# Side-chain changes in a minibinder against a lytic transglycosylase

The target was a lytic transglycosylase catalytic protein from Micromonosporaceae, possibly a single domain of it.

Target sequence: MKAALADAAAKTYWPTSAPDIRIPPALIKATAWQESGWQSAIVACDGGIGLMQVMPATADWMNQRFGQSYDVWDYRDNAYLGANYLAWLTKYIGDMYFDDYRLDATLCSAELNSCLLNAVIAAYNYGHGAVASEGSPLTIPNPRYVGNVRALMTECVCLSY

Starting binder sequence: MDGKLIFWDSKNLAALVYDLDEKKFYYERYESKDANKEAYFAGELGGEELDPSDPEDRKVIDSILDKVFSKVPEVRKFLE

This is the structural model for those sequences.
Amino acid sequence: MKAALADAAAKTYWPTSAPDIRIPPALIKATAWQESGWQSAIVACDGGIGLMQVMPATADWMNQRFGQSYDVWDYRDNAYLGANYLAWLTKYIGDMYFDDYRLDATLCSAELNSCLLNAVIAAYNYGHGAVASEGSPLTIPNPRYVGNVRALMTECVCLSY
Amino acid sequence: MDGKLIFWDSKNLAALVYDLDEKKFYYERYESKDANKEAYFAGELGGEELDPSDPEDRKVIDSILDKVFSKVPEVRKFLE
Repeated sequence: MKAALADAAAKTYWPTSAPDIRIPPALIKATAWQESGWQSAIVACDGGIGLMQVMPATADWMNQRFGQSYDVWDYRDNAYLGANYLAWLTKYIGDMYFDDYRLDATLCSAELNSCLLNAVIAAYNYGHGAVASEGSPLTIPNPRYVGNVRALMTECVCLSY
Repeated sequence: MDGKLIFWDSKNLAALVYDLDEKKFYYERYESKDANKEAYFAGELGGEELDPSDPEDRKVIDSILDKVFSKVPEVRKFLE
């Protein structure tokens, strides 16, 4: 699991328009823990599949949008799909509300909507439309989820695996 | 799949586990999703075996699988 998540984070998903978007390894590891507890063969009743709890529609969308053929049922490819969606959210929200694509926790203040990192975390769970809408303030509808992932980025046993 | 397929029901805080080798179902309720994650991480994921031929056990199995199939119909191929 650790190697698959690290490999997925290392990939450049926006090589032309946003080559500086890189998913922090701690972010993908924490997100996978929050979503599945690294249970690679888990399926939620709401339709989330595997390690990153990728929805079938999200898997199809990322594959079509980026010209890929990742298999959501393969745990390595599931990690790539999850990282791909994080990278898509980073560019989408970054373009709309921020001057760059930095996912650095030091940019975050006590306000949850103060940084791109928190917004990407929120949108992974709640969907980008609920977090980021043109002409509206950046909104964090799921503060507990964001807080949990942020805590896991520094204090999860999964980070040492 | 690593020999087991896990179906998570967040409303009831329950895991239905299908062992792909044994072709058997196991069921366990948890205090929280975190308790389920901790059990899995510790290698302690278990539960009571359910018998699909027992009407009460079949109700439990179907209540979870019907939800999963409505969202992810292709999962059925792993249960065949």

Every structure and outcome below reflects a computational prediction of the interface rather than a laboratory measurement.

## Round 1: p.Lys67Ser + p.Lys71Trp

Two lysines in the binder's second helix were replaced: Lys67 had rested against target Cys45, and Lys71 against target Asp46 and Gly47. The variant was predicted to be a far worse binder than the template (the best design so far, here the starting one). No reliable pose emerged, so neither change could be singled out, and both were dropped.

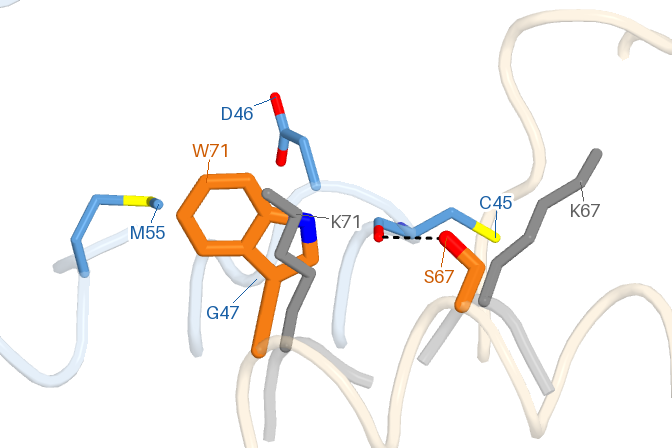
The p.Lys67Ser + p.Lys71Trp changes near target Cys45, Asp46, Gly47 and Met55, with old side chains gray, new ones orange and target residues blue. In every panel, a dashed line is a polar contact in that particular model; the discussion ignores those that don't recur across predictions.

## Round 2: p.Leu5Tyr + p.Asn36Ser + p.Glu74Val

In the binder, first-strand Leu5 had touched target Ala41, while first-helix Asn36 and third-helix Glu74 had hydrogen-bonded to target Gln39 and Trp73, respectively. The variant was expected to associate far less readily than the template and was discarded. Its placement was uncertain; tyrosine's bulk or the loss of polar contacts may have been responsible.

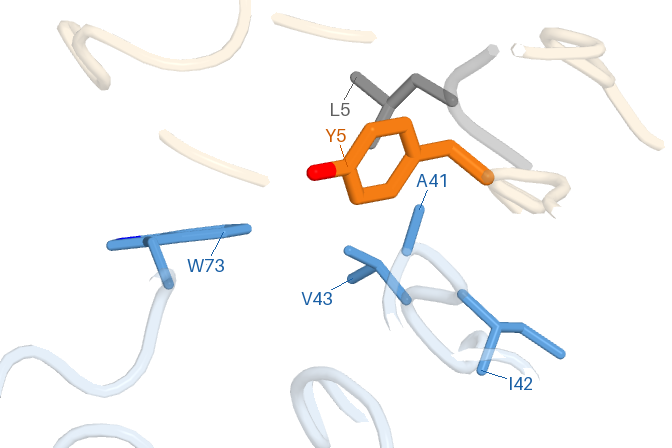
The p.Leu5Tyr change beside target Ala41, Ile42, Val43 and Trp73.

## Round 3: p.Leu5Ile + p.Lys37Asn

Binder Leu5 had met target Ala41. Lys37, in the binder's first helix, had hydrogen-bonded to the backbone of target Trp33 and Gln34 and lain against Ser36 and Gly37. Predicted engagement of the target persisted essentially unchanged, and the template was kept.

Ile5 touched target Val43, while Asn37 contacted target Gly37 and hydrogen-bonded to Gln39. Binder Glu74 lost its bond to target Trp73. Gains and losses apparently balanced.

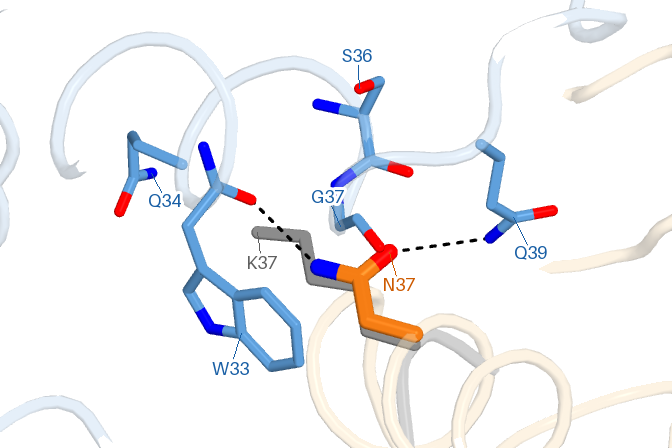
The p.Lys37Asn change with target Trp33, Gln34, Gly37 and Gln39.

## Round 4: p.Asp34Gln + p.Asn36Arg + p.Lys37Asn

All three changes lay in the binder's first helix. Asp34 had lacked a steady partner, Asn36 had bonded to target Gln39, and Lys37 to the backbone of target Trp33 and Gln34. Computed affinity turned out far higher, and the variant became the template.

Gln34 remained free, but Arg36 hydrogen-bonded to the backbone of target Glu35, and Asn37 nestled against target Trp33 and Gly37, bonding to their backbone. Binder Lys33 newly engaged target Gln34 and Glu35, and binder Val75 reached target Val43. Asparagine's short amide, both donor and acceptor, plausibly suited exposed backbone, although it had brought no net gain alongside p.Leu5Ile. The credit therefore belonged to the combination.

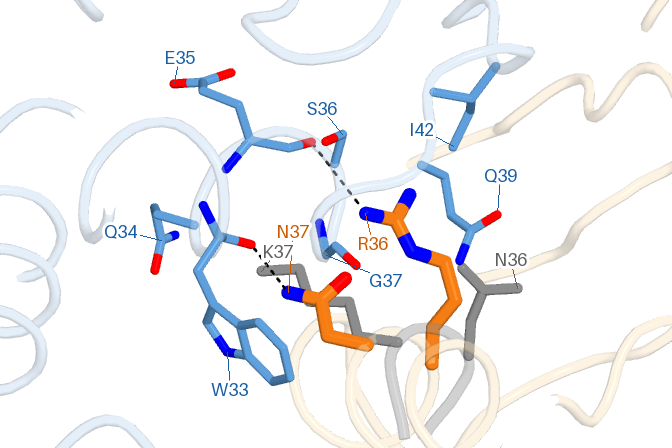
The p.Asn36Arg + p.Lys37Asn changes facing target Trp33 through Gly37, Gln39 and Ile42.

## Round 5: p.Asn37Phe + p.Ile64Phe

Binder Asn37 had bonded to the backbone of target Trp33 and Gly37, whereas second-helix Ile64 had only grazed target Cys45. With phenylalanine at both positions, the modelled hold on the target loosened, and the template stood.

Phe37 lay across target Trp33 and Glu35 through Gly37 without hydrogen bonds, and Phe64 remained marginal. Binder Arg36 switched from target Glu35 to Gln39, while binder Lys33 and Phe41 lost contact with target Glu35 and Val157, respectively. Ring packing probably could not replace the amide's bonds.

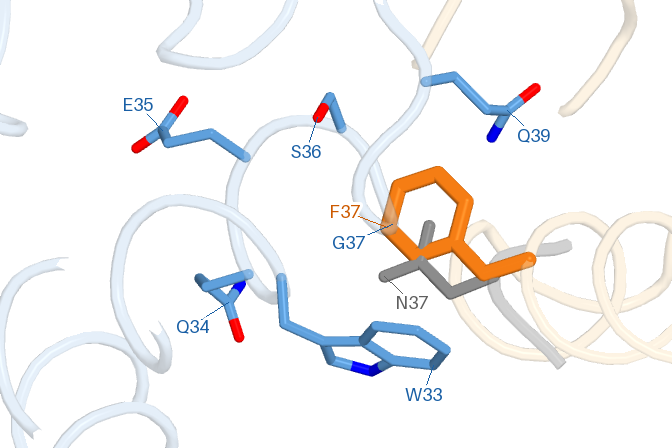
The p.Asn37Phe change with target Trp33 through Gly37 and Gln39.

## Round 6: p.Lys71His + p.Phe78Tyr

Binder Lys71 had lain along target Asp46 and Gly47, and third-helix Phe78 against target Trp73. The variant was predicted to be a worse binder than the template and was set aside.

His71 kept the lysine's contacts and added a hydrogen bond to the backbone of target Cys45. However, Tyr78 had no stable partner, and binder Val75 left target Val43. The lost nonpolar packing may have outweighed the added bond.

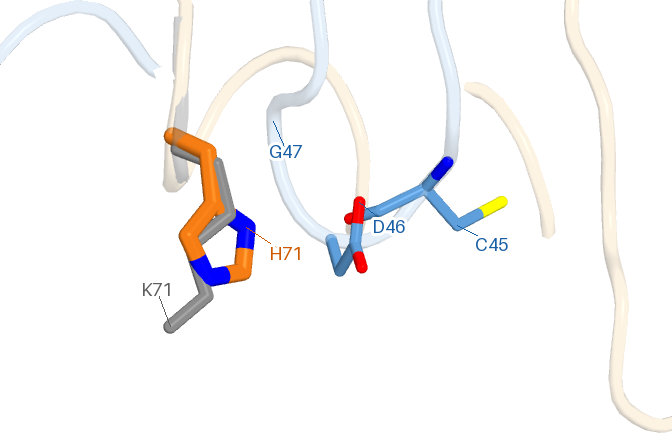
The p.Lys71His change beside target Cys45, Asp46 and Gly47.

## Round 7: p.Val68Phe + p.Phe78Val

Val68, in the binder's second helix, had touched target Cys45, and binder Phe78 had met target Trp73. The variant was computed to associate far less readily, leaving the template in place. No dependable arrangement was found. Crowding at position 68 and lost aromatic contact at 78 were both plausible causes.

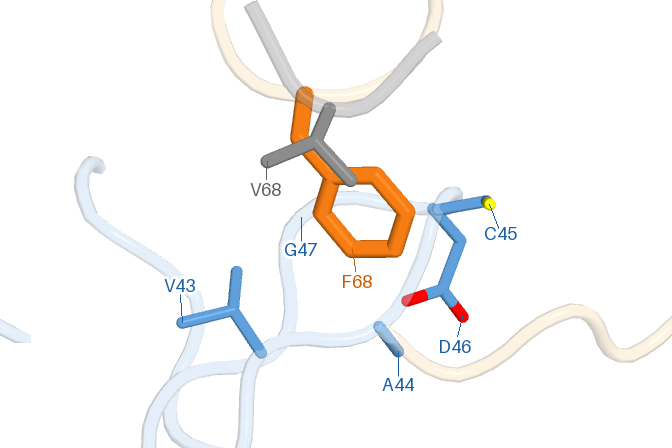
The p.Val68Phe change laid onto the earlier design's pose, near target Val43 through Gly47.

## Round 8: p.Leu5Tyr + p.Ile64Leu

Binder Leu5 had contacted target Ala41, and binder Ile64 had brushed target Cys45. Predicted engagement waned sharply, and neither change was retained. The binder could not be placed with confidence. This second occurrence with Tyr5 suggested that a large ring fitted poorly there, although tyrosine was never tested alone.

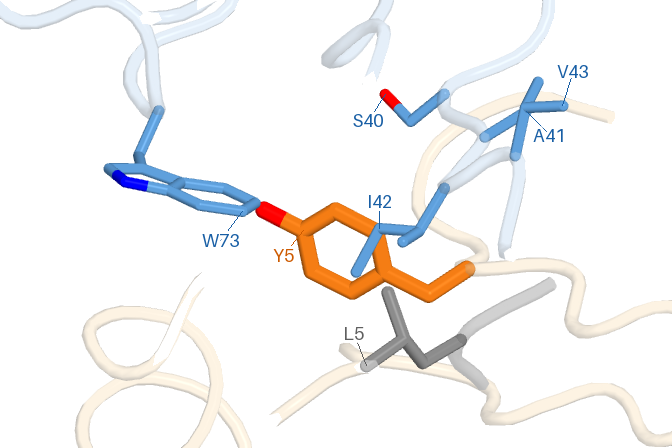
The p.Leu5Tyr change with target Ser40 through Val43 and Trp73.

## Round 9: p.Asp2Glu + p.Ser70Glu

Glutamate replaced binder Asp2, in a loop, and Ser70, in the second helix; neither had touched the target consistently. Predicted affinity turned out higher, and both changes entered the template. Neither glutamate made steady contact, so the interface did not explain the gain.

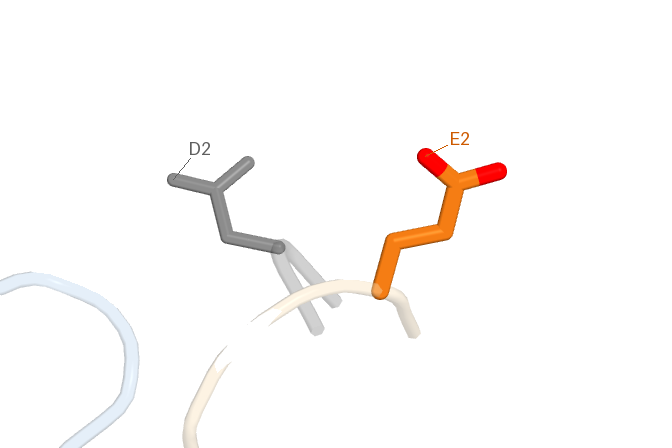
The p.Asp2Glu change, with no target residue near enough to be drawn.

## Round 10: p.Arg36His + p.Asn37Gln + p.Val72Trp

Binder Arg36 had bonded to the target backbone at Glu35, and Asn37 at Trp33 and Gly37. Val72, in a binder loop, had sat among target Val43, Gly47, Ile49 and Trp73. The modelled hold loosened greatly, and the template was retained.

No trustworthy pose resulted. Tryptophan may have overfilled the valine's niche, but disturbed hydrogen bonding from the first helix could equally have contributed.

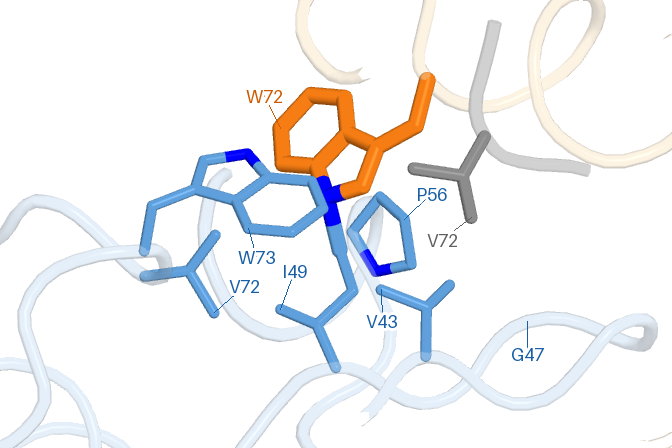
The binder's p.Val72Trp change among target Val43, Gly47, Ile49, Pro56 and Trp73.

## Round 11: p.Phe7Tyr + p.Phe41Glu

The binder's first-strand Phe7 had leaned on target Val43, and first-helix Phe41 on target Trp33, Val157 and Tyr161. The variant was expected to be a far worse binder than the template and was rejected.

Tyr7 scarcely reached target Val43, and Glu41 kept only target Trp33, although binder Lys33 gained a bond to the backbone of target Glu35. A carboxylate probably suited this largely aromatic patch poorly, and the diminished strand contact may have added to the cost.

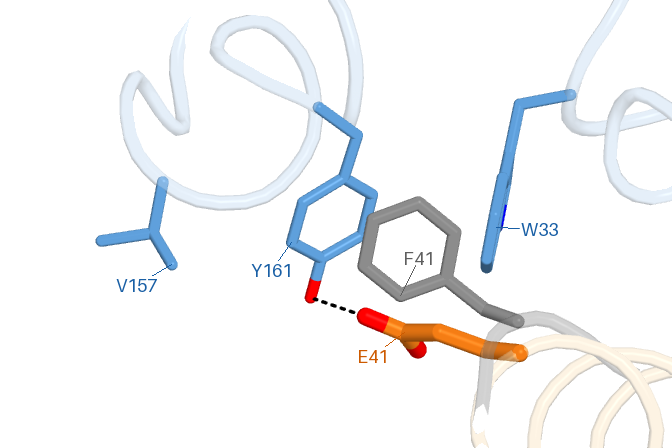
The p.Phe41Glu change facing target Trp33, Val157 and Tyr161.

## Round 12: p.Leu5Ile + p.Tyr30Phe

Binder Leu5 had rested on target Ala41, while third-strand Tyr30 had no lasting target contact. The variant was predicted to associate more readily and became the template.

Ile5 only skimmed target Ala41 and Val43, and Phe30 found no steady partner, so the contacts offered no explanation. Isoleucine's preference for strands might have helped, but neither change was isolated.

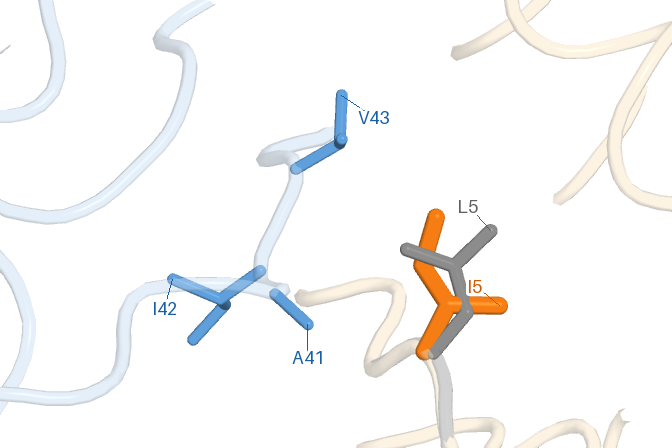
The p.Leu5Ile change alongside target Ala41, Ile42 and Val43.

## Round 13: p.Lys33Ser + p.Val72Phe

Lys33, in the binder's first helix, had bonded to the backbone of target Gln34 and touched Glu35. Binder Val72 had fitted among target Val43, Gly47, Ile49 and Trp73. Computed engagement fell steeply, and the template stayed.

No credible pose was obtained. An oversized ring at position 72 was again a possible cause, as was the loss of the lysine's reach.

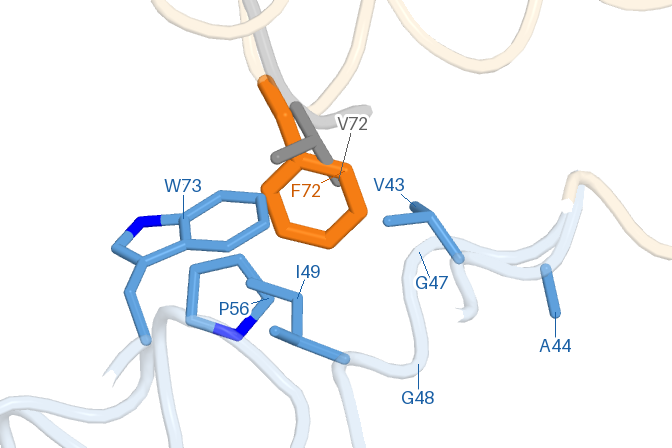
The p.Val72Phe change laid onto the earlier design's pose, near target Val43, Gly47, Ile49 and Trp73.

## Round 14: p.Ile6Val + p.Lys67Ile

Ile6, in the binder's first strand, had touched target Gln39 and Ile42 and paired through its backbone with target Ala41 and Val43. Binder Lys67 had met target Cys45. Modelled affinity turned out lower, and both changes were dropped.

Val6 preserved the pairing and the Ile42 contact but missed target Gln39; Ile67 still touched Cys45. Binder Phe7 and Lys71 lost target Val43 and Gly47, respectively, although binder Phe41 gained target Trp38 and Cys158. Thinner packing along the strand may have explained the decline.

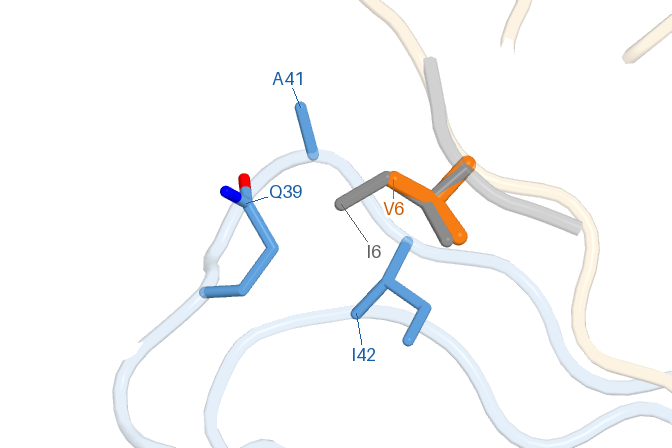
The p.Ile6Val change beside target Gln39, Ala41 and Ile42.

## Round 15: p.Ile6Glu + p.Arg36Gln

Glutamate replaced binder Ile6, which had lain against target Gln39 and Ile42 within the strand pairing, and glutamine replaced Arg36, which had bonded to the backbone of target Glu35. The predicted hold loosened severely, and the template was unchanged.

The binder shifted: Glu6 formed a backbone hydrogen bond with target Ser17 and a salt bridge with target Arg65. Gln36 had no steady partner, binder Lys33 lost its contacts, and binder Asn37 lost its bond to target Trp33. A charge beside target Ile42 may have disfavored the original pairing.

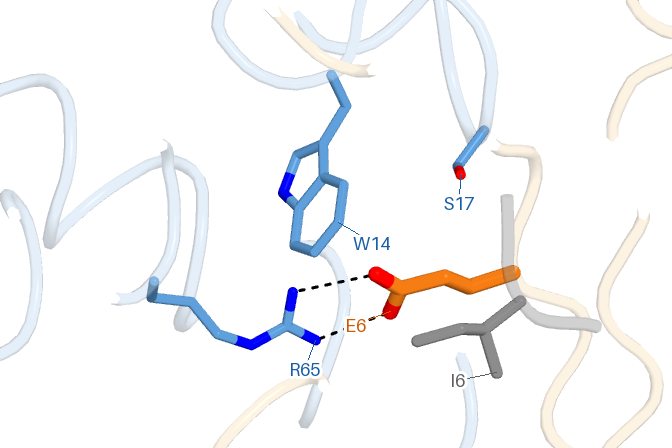
The p.Ile6Glu change, with the old binder laid onto the new pose, near target Trp14, Ser17 and Arg65.

## Round 16: p.Lys71Arg + p.Phe78Val

Binder Lys71 had contacted target Asp46 and Gly47, and binder Phe78 had rested on target Trp73. The variant was computed to be a far worse binder than the template and was discarded.

Arg71 touched target Asp46 and bonded to its backbone but left Gly47, while Val78 hardly reached target Trp73. As in round 6, an added hydrogen bond apparently failed to offset reduced aromatic packing.

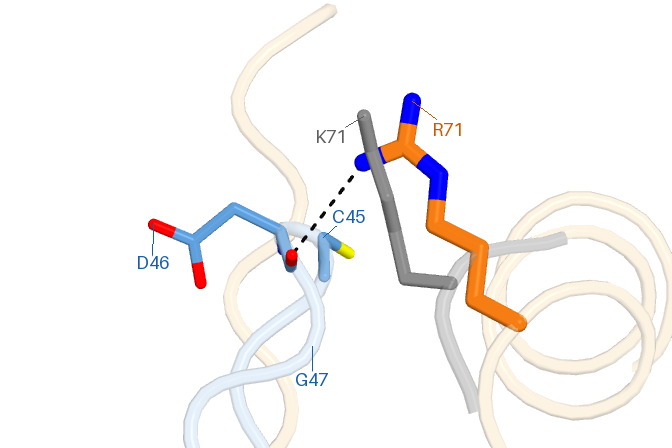
The p.Lys71Arg change near target Cys45, Asp46 and Gly47.

## Round 17: p.Asp9Ser + p.Phe41Arg + p.Val72Phe

In the binder, first-strand Asp9 had touched target Cys45, Phe41 had met target Trp33 and Tyr161, and Val72 had sat among target Val43, Gly47, Ile49 and Trp73. The variant was expected to associate far less readily and was not adopted.

Its pose was unresolved. Charge at position 41 and bulk at 72 both echoed earlier losses, although a contribution from Ser9 could not be excluded.

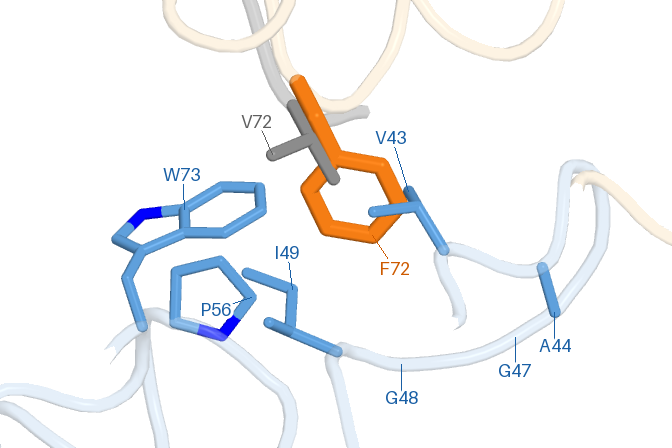
The p.Val72Phe change among target Val43, Gly47, Ile49, Pro56 and Trp73.

## The resulting design

The best design came from round 12 and carried p.Asp2Glu + p.Leu5Ile + p.Tyr30Phe + p.Asp34Gln + p.Asn36Arg + p.Lys37Asn + p.Ser70Glu. It was predicted to bind far better than the starting design, with a confidently modelled interface.

Final binder sequence: MEGKIIFWDSKNLAALVYDLDEKKFYYERFESKQARNEAYFAGELGGEELDPSDPEDRKVIDSILDKVFEKVPEVRKFLE

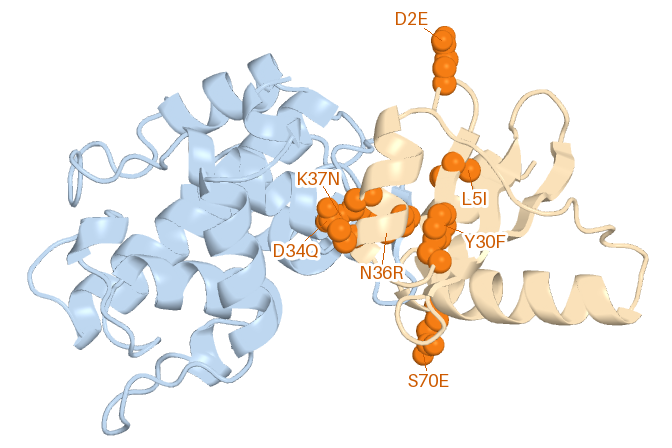
The whole final complex, with the target pale blue, the binder pale orange and side chains differing from the start as orange spheres.

## What the predictions favored

The predictions favored a binder strand whose Ile6 and Trp8 paired with the backbone of target Ala41, Val43 and Cys45. Nonpolar side chains accompanied this pairing: Ile6 and Trp8 against target Ile42, and Phe7 against target Val43.

In the binder's first helix, they favored polar side chains able to reach the target backbone between Trp33 and Gly37: long Lys33 and Arg36, and compact Asn37. Nearby, binder Tyr40 met target Gln39, and aromatic Phe41 lay against target Trp33 and Tyr161.

Further along the binder, small nonpolar Val68, Val72 and Val75 gathered around target Val43, Lys67 and Lys71 lay along target Cys45 through Gly47, and Phe78 supplied a ring for target Trp73.

Because changes always came in groups, the cautions remained inferences. The predictions favored avoiding large rings at binder positions 5, 37, 68 and 72, charge at 6 and 41, and the sacrifice of Phe78 packing for an extra hydrogen bond from position 71.